Variants of a minibinder against an Actinomyces glyoxalase-family protein

The target is a glyoxalase/fosfomycin resistance/dioxygenase domain-containing protein from Actinomyces.

Its sequence is: MKADLSAYITFEGRAREALEHYQTALGGKVLIETFRKWGIPTAPGHEDDVVYGVLRTDDGFVLRVKDRASDEEPVEQGTAWALCLNGEEAERLTACWNALTEGATIIEPLQEMPWGDLNGALIDAFGIRWSVNIGSSE

Our starting minibinder is: SNEEYKRRVAAELEEEDKRMAEAPELYEVVYSPEVRAKLVELFEIMDEILLADVTDEEIEELVEKYKRKYAELAELLRKKVAEKEAEEARRQ

Folding the sequences together gives this model.
């Protein structure tokens, strides 16, 4: 059994929407489990919130999401971390960037750096920080 | 095919989950962060079976792990029911 490592992001009711957004941006397959399916008590109107969600991309990246349950601490995203999407496939990664910008706050536009890479940073529509770097192919 | 095998395995495991879920009032009564954590362990194994690039041999190992974790969940639920019943008896 191989170990894996992934982000495991808690949202306040928007995990399904976020995961579907990331699936659109990155491609791949999702699995979503809800509080309703498993009979887990919730506040009214939150029964279809996500108790567990995962996106596995064709490249093997893993993103896990959930919605905060009423018995968990409030969500604080903070500024300390970001997801970094890095590679050399310029057309594909530019498309990923463009999809991620929907509803985002752009911190640094995707632009050529002095060393030749394209690099950008944003806070997405769900408050998650991203950095995208596109290395120059040879 | 590996995808056909994955779907068959998932269907078998979902039938086991369905038997557990046929008592949804049980989760409502004994639900806790502990129970949620054990459910999430099962979800993590299932997502690896269905979505990850795993061999048939790896799937067999994951199925065995799933069964062990399922047994742990069942035991946890039984324990929580017993605790609830003891608590109710003390209130009498």

Every structure and every shift in binding we discuss is a computed prediction, and none has been measured.

We begin with L51F, in the binder's third helix, where Leu51 rests against the target's Lys29, Val30 and Arg56. Predicted affinity decreases sharply. The model cannot place this mutant on the target reliably, so we have no new contacts to inspect. Perhaps the rigid ring is too bulky for this spot on the target's strands. The starting design remains the current lead.

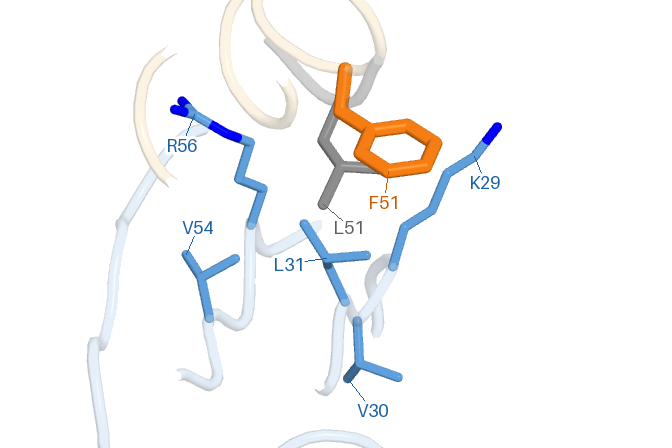
L51F, with the old side chain in gray, the new one in orange, and target residues including Lys29, Val30 and Arg56 in blue. The close-ups each come from a single predicted structure, whose polar contacts are dashed; the text counts only contacts that most of the models share.

Now take D17L, in the first helix, where the binder's Asp17 lies against the target's Trp38. The modelled interaction gets much stronger, and this mutant becomes the current lead. Leu17 touches the same tryptophan, and the binder's Glu14 and Lys18 join it there, while its Leu39 loses that contact. The likely reason is that covering an aromatic ring with a carboxylate costs the charge some of its water, whereas leucine offers a matching hydrophobic surface. Leucine also favors a helix more than aspartate does.

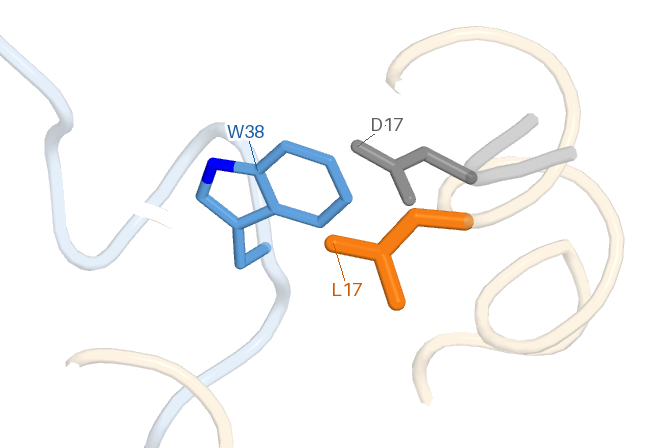
D17L beside the target's Trp38.

At the same position, L17P puts proline in place of the leucine that meets the target's Trp38. This is predicted to impair binding, so we keep leucine. Pro17 touches the target's Lys37 and Trp38, but the binder's Glu14 and Lys18 come away from the tryptophan. Proline lacks the backbone hydrogen that a helix uses for bonding, and it probably distorts this stretch.

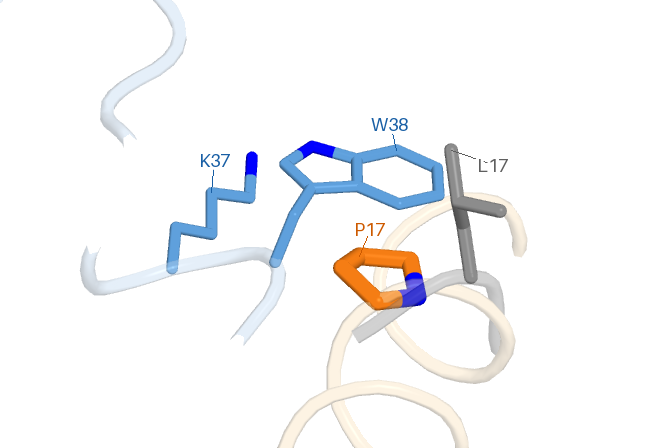
L17P with the target's Lys37 and Trp38, the old binder superimposed on the new pose.

Y31K takes us to a binder loop, where Tyr31 leans on the target's Ile40 and Pro41 and hydrogen-bonds to its Asp71. The change is predicted to be harmless, though no help, and is not kept. Lys31 retains only Pro41, which the binder's Tyr27 now also reaches. The tyrosine's ring and hydrogen bond appear dispensable.

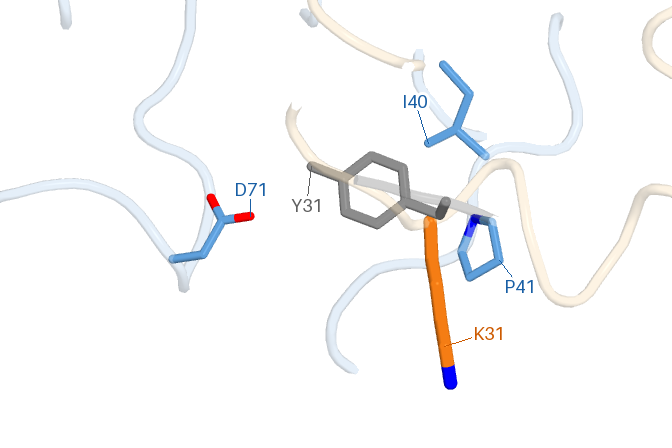
Y31K near the target's Ile40, Pro41 and Asp71.

Next is Y31K+E44M+D47G, which combines that loop change with two in the third helix. There, the binder's Glu44 touches the target's Tyr52, while its Asp47 hydrogen-bonds to that tyrosine, contacts the target's Val54 and forms a salt bridge with its Arg56. Predicted affinity increases, and all three changes enter the current lead. Met44 lies against the target's Tyr8 and Tyr52, Gly47 only grazes its Leu31 and Val54, and Lys31 stays on its Pro41. Methionine may suit those aromatic rings, and removing Asp47 may avoid burying a charge. Since Y31K alone is neutral, we suspect the helix changes, but cannot divide the credit.

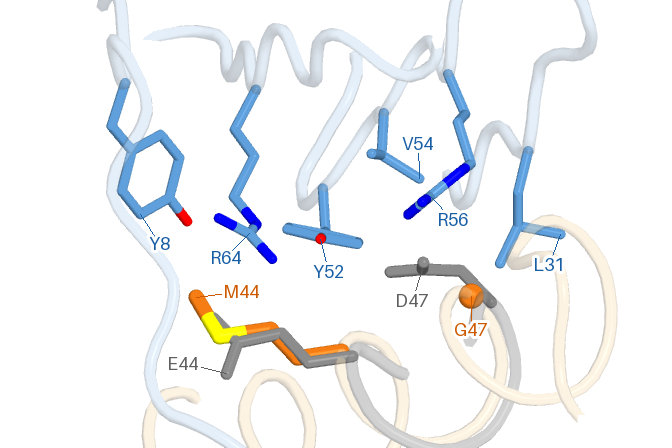
D47G and E44M among target residues including Tyr8, Tyr52, Val54 and Arg56.

What about R36L? In the binder's third helix, Arg36 contacts the target's Ile40, Val51 and Ala69 and forms salt bridges with its Asp71 and Glu72. The modelled interaction holds steady, and the current lead stands. Leu36 keeps only Ile40, while the binder's Tyr27 and Val30 gain contacts on the target loop containing Ile40 and Pro41. The salt bridges may be worth little because water competes for those charges.

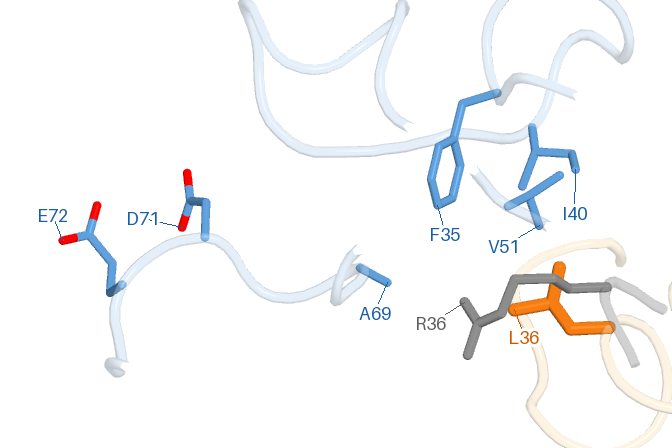
R36L with target residues including Ile40, Asp71 and Glu72.

One turn along, L39I alters the binder leucine that touches the target's Ile40. Predicted affinity is essentially unchanged, so Leu39 stays. Isoleucine meets the same partner, suggesting that either hydrophobic shape serves here.

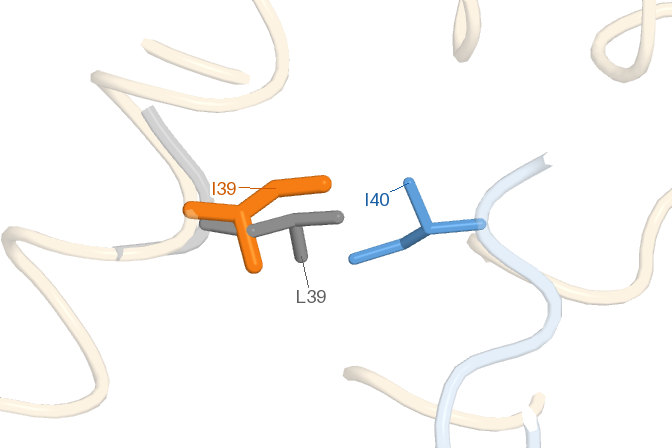
L39I next to the target's Ile40.

Back in the first helix, A21L replaces an alanine that just brushes the target's Trp38. This mutant is more likely to bind, by the model, and becomes the current lead. Yet Leu21 also makes only glancing contact, so its own packing does not explain the gain. Elsewhere, the binder's Lys18 reaches the target's Lys37, and its Tyr27 and Val30 reach the target's Pro41, while its Arg36 gives up some packing. The larger side chain may adjust how the binder sits.

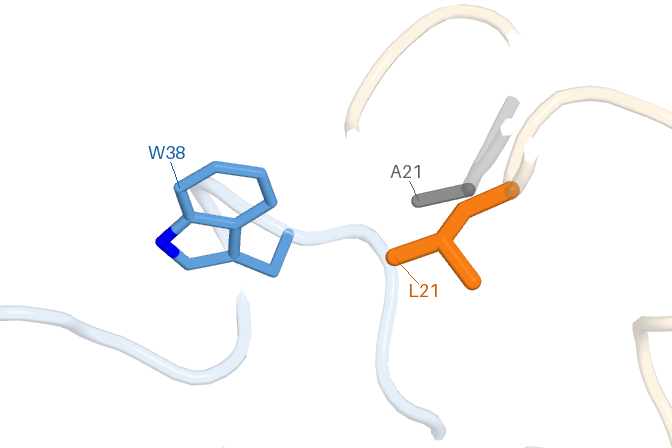
A21L and the target's Trp38.

Y70F removes a hydroxyl from the binder's fourth helix, at a position with no consistent target contact. The change is predicted to be harmless, and with nothing gained we leave it behind. Phe70 also stays clear of the target, which presumably explains the indifference.

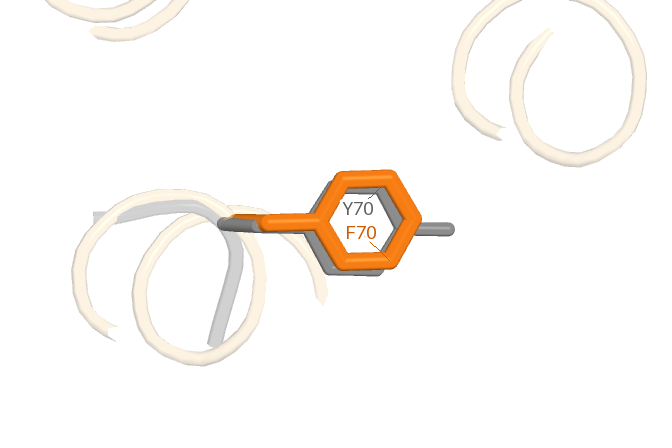
Y70F, with no target residue near enough to draw.

Consider K31Y+M46R+A52Q. The binder's loop residues Lys31 and Ala52 touch the target's Pro41 and Arg56, respectively, and Met46, in its third helix, skims the target's Leu31 and Glu33. The modelled interaction gets weaker, and we drop the set. Tyr31 stays on Pro41, Gln52 hydrogen-bonds to Arg56, and Arg46 forms a salt bridge with Glu33 but also approaches the target's positive Lys37. That repulsion could offset the new polar contacts, although no single change can be blamed.

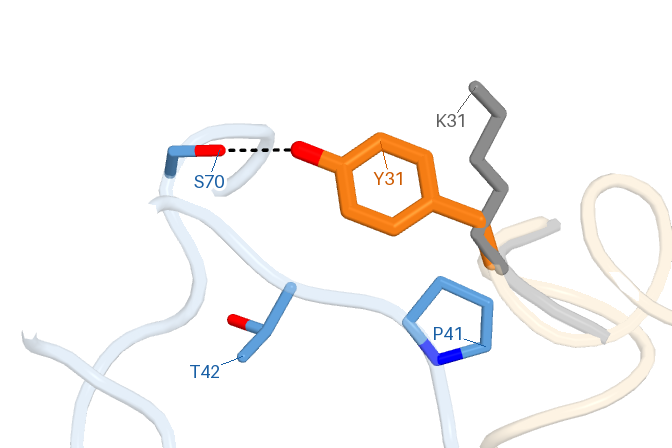
K31Y near the target's Pro41, Thr42 and Ser70.

E16R+L17D+L21D lies entirely in the binder's first helix. Glu16 has no lasting target contact, Leu17 sits on the target's Trp38, and Leu21 is at that ring's fringe. The combination is predicted to be very harmful and is not kept. Arg16 and Asp21 have no steady partner, Asp17 hardly reaches the ring, and the binder's Glu14 and Lys18 lose it too. Replacing a hydrophobic patch with carboxylates probably loosens this helix from the target.

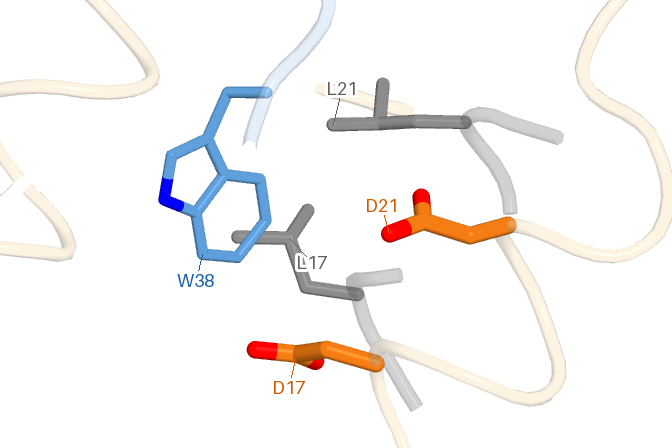
L17D and L21D around the target's Trp38.

With L17H, we change only the binder leucine resting on the target's Trp38. Predicted affinity decreases, so Leu17 stays. His17 still touches the ring, and the contacts say little about the loss. A reasonable inference is that the more polar histidine makes a poorer hydrophobic partner.

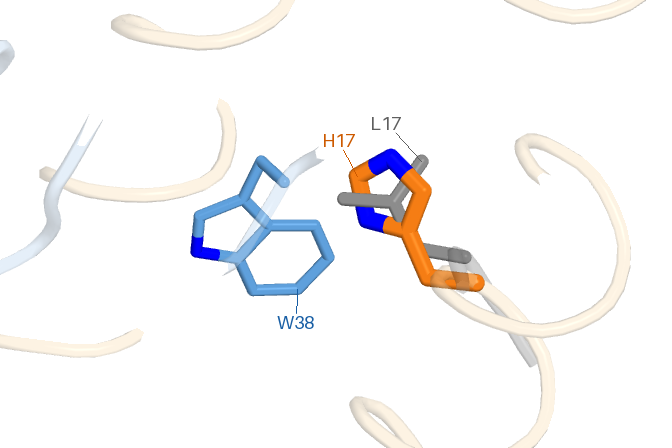
L17H alongside the target's Trp38.

Now we have K18I+G47I+L51W. The binder's Lys18 contacts the target's Lys37 and Trp38, Gly47 grazes the target's Leu31, and Leu51 meets the target's Lys29, Val30 and Arg56. By the model, this mutant is far less likely to bind, and we set it aside. Ile18 keeps only Trp38. Ile47 and Trp51 spread across more of the target's strands, but the binder's Phe43 loses the target's Val51, and its Met44 loses the target's Tyr8. The added bulk may lever the third helix out of position, though the three changes are not separated.

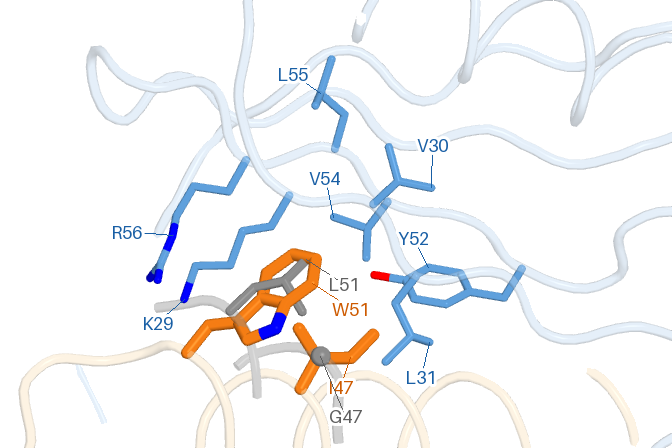
L51W and G47I with target residues including Lys29, Leu31, Tyr52, Val54 and Arg56.

P33K sits near the start of the binder's third helix, where proline scarcely reaches the target's Asp71. Predicted binding is about the same, and the current lead stays. Lys33 lies against Asp71 and hydrogen-bonds to its backbone, but restraining a flexible lysine may cost as much as that bond returns.

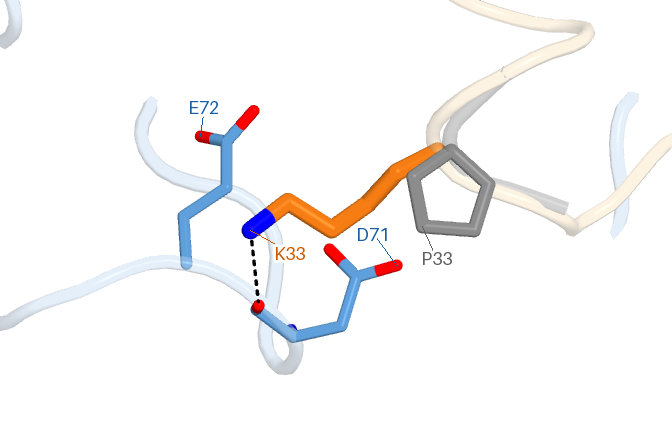
P33K by the target's Asp71 and Glu72.

Further along that helix, E48Q neutralizes a glutamate that pairs with the target's Arg56 and sits close to its negative Asp4. Predicted affinity stays level, so we retain Glu48. Gln48 has no steady partner, and losing an attraction together with a repulsion may roughly cancel out.

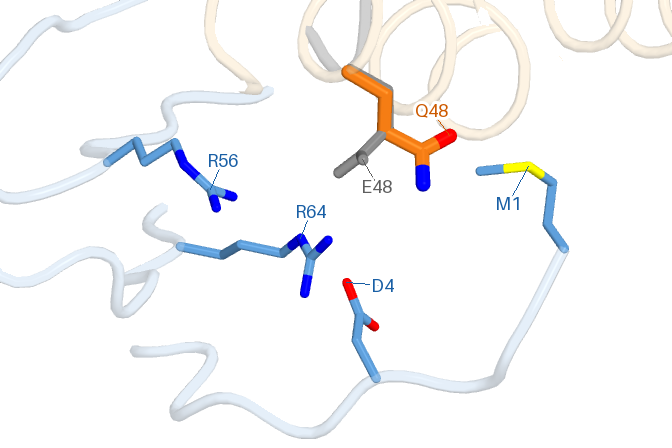
E48Q with the target's Met1, Asp4, Arg56 and Arg64.

L62E puts a charge in the binder's fourth helix, where Leu62 touches the target's Met1. It is predicted to be harmless, without earning a place in the current lead. Glu62 only brushes Met1, which the binder's Glu48 now contacts. Packing against this end of the target chain seems to matter little.

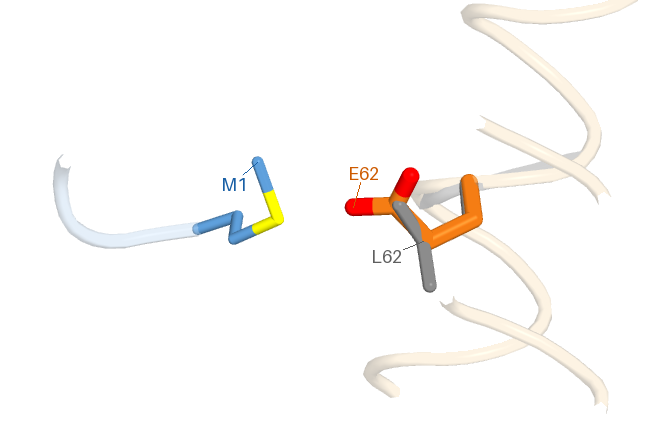
L62E near the target's Met1.

V30W+L51Y+L62M spans the binder's second, third and fourth helices. Val30 rests on the target's Ile40 and Pro41, Leu51 on its Lys29, Val30 and Arg56, and Leu62 on its Met1. The modelled interaction gets much weaker, and none of these is kept. Trp30 and Met62 preserve the old contacts, while Tyr51 trades the target's Val30 for its Leu31. Every mutant with an aromatic residue at binder position 51 has fared badly, which suggests a poor fit there, although Trp30 could contribute.

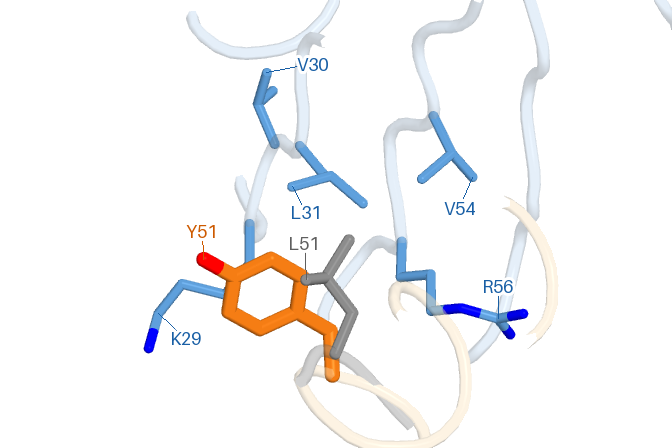
L51Y facing the target's Lys29, Val30, Leu31, Val54 and Arg56.

L21W enlarges the first-helix leucine that lightly touches the target's Trp38. The mutant is about as likely to bind, by the model, so Leu21 remains. Trp21 lies against the target's Trp38 and Ile40 and hydrogen-bonds to the Trp38 backbone. However, the binder's Val30 loses the target's Pro41, and its Leu39 loses Ile40, so the ring may simply exchange one set of contacts for another.

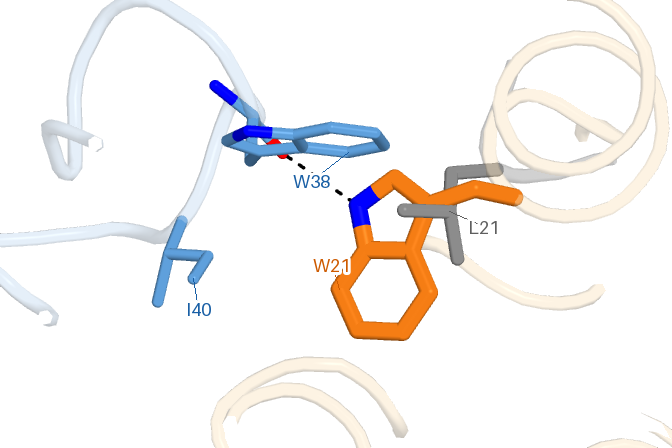
L21W with the target's Trp38 and Ile40.

In L17D+M44Q+G47D, the binder's Leu17 starts on the target's Trp38, Met44 on the target's Tyr8 and Tyr52, and Gly47 just within reach of the target's Leu31. Together the changes are predicted to impair binding severely, and the current lead stands. Asp17 still touches Trp38, Gln44 keeps only Tyr52, and Asp47 regains its hydrogen bond to Tyr52 and its salt bridge with the target's Arg56. Those polar bonds apparently cannot replace the hydrophobic packing. Given the result for D17L alone, Asp17 probably accounts for part of the loss.

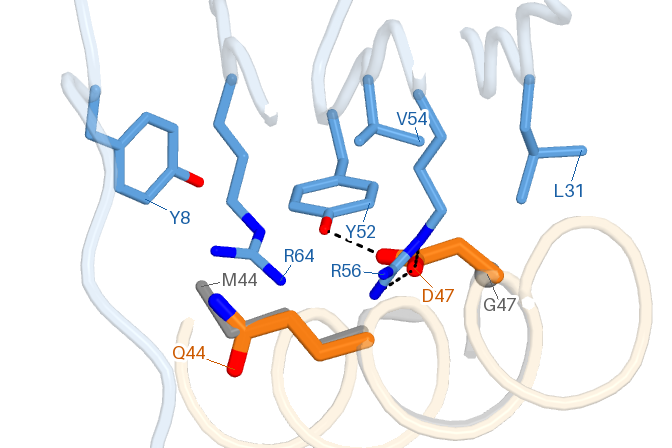
G47D and M44Q among target residues including Tyr8, Tyr52, Val54 and Arg56.

The best design overall is therefore D17L+A21L+Y31K+E44M+D47G, with a confidently modelled interface and much stronger predicted binding than the start.

Its sequence is: SNEEYKRRVAAELEEELKRMLEAPELYEVVKSPEVRAKLVELFMIMGEILLADVTDEEIEELVEKYKRKYAELAELLRKKVAEKEAEEARRQ

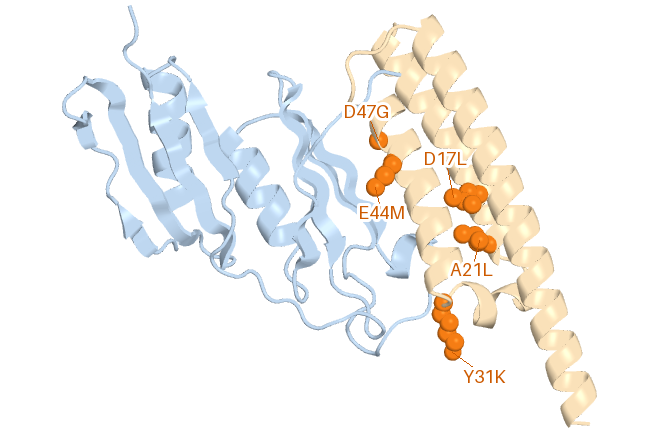
The whole final complex, with the target in pale blue, the binder in pale orange, and side chains that differ from the start as orange spheres.

So what does this target want? The predictions favor hydrophobic cover for its Trp38, most clearly from leucine at binder position 17, with leucine or tryptophan preferred to alanine at 21. Along the target's strands, the binder's Val40, Phe43 and Met44 gather around the target's Tyr52, with Phe43 also reaching Trp38, and the binder's Leu51 fits against the target's Lys29, Val30 and Arg56. Methionine at 44 and glycine at 47 are favored as a pair, with their separate roles unresolved. Binder positions 31, 33, 36, 39, 48, 62 and 70 each tolerate the single change tried.

The predictions argue against aspartate, histidine or proline at binder position 17, and against aromatic bulk at 51. They give little reward for extra hydrogen bonds or salt bridges, and favor nonpolar side chains sized to let the first and third helices lie against the target together.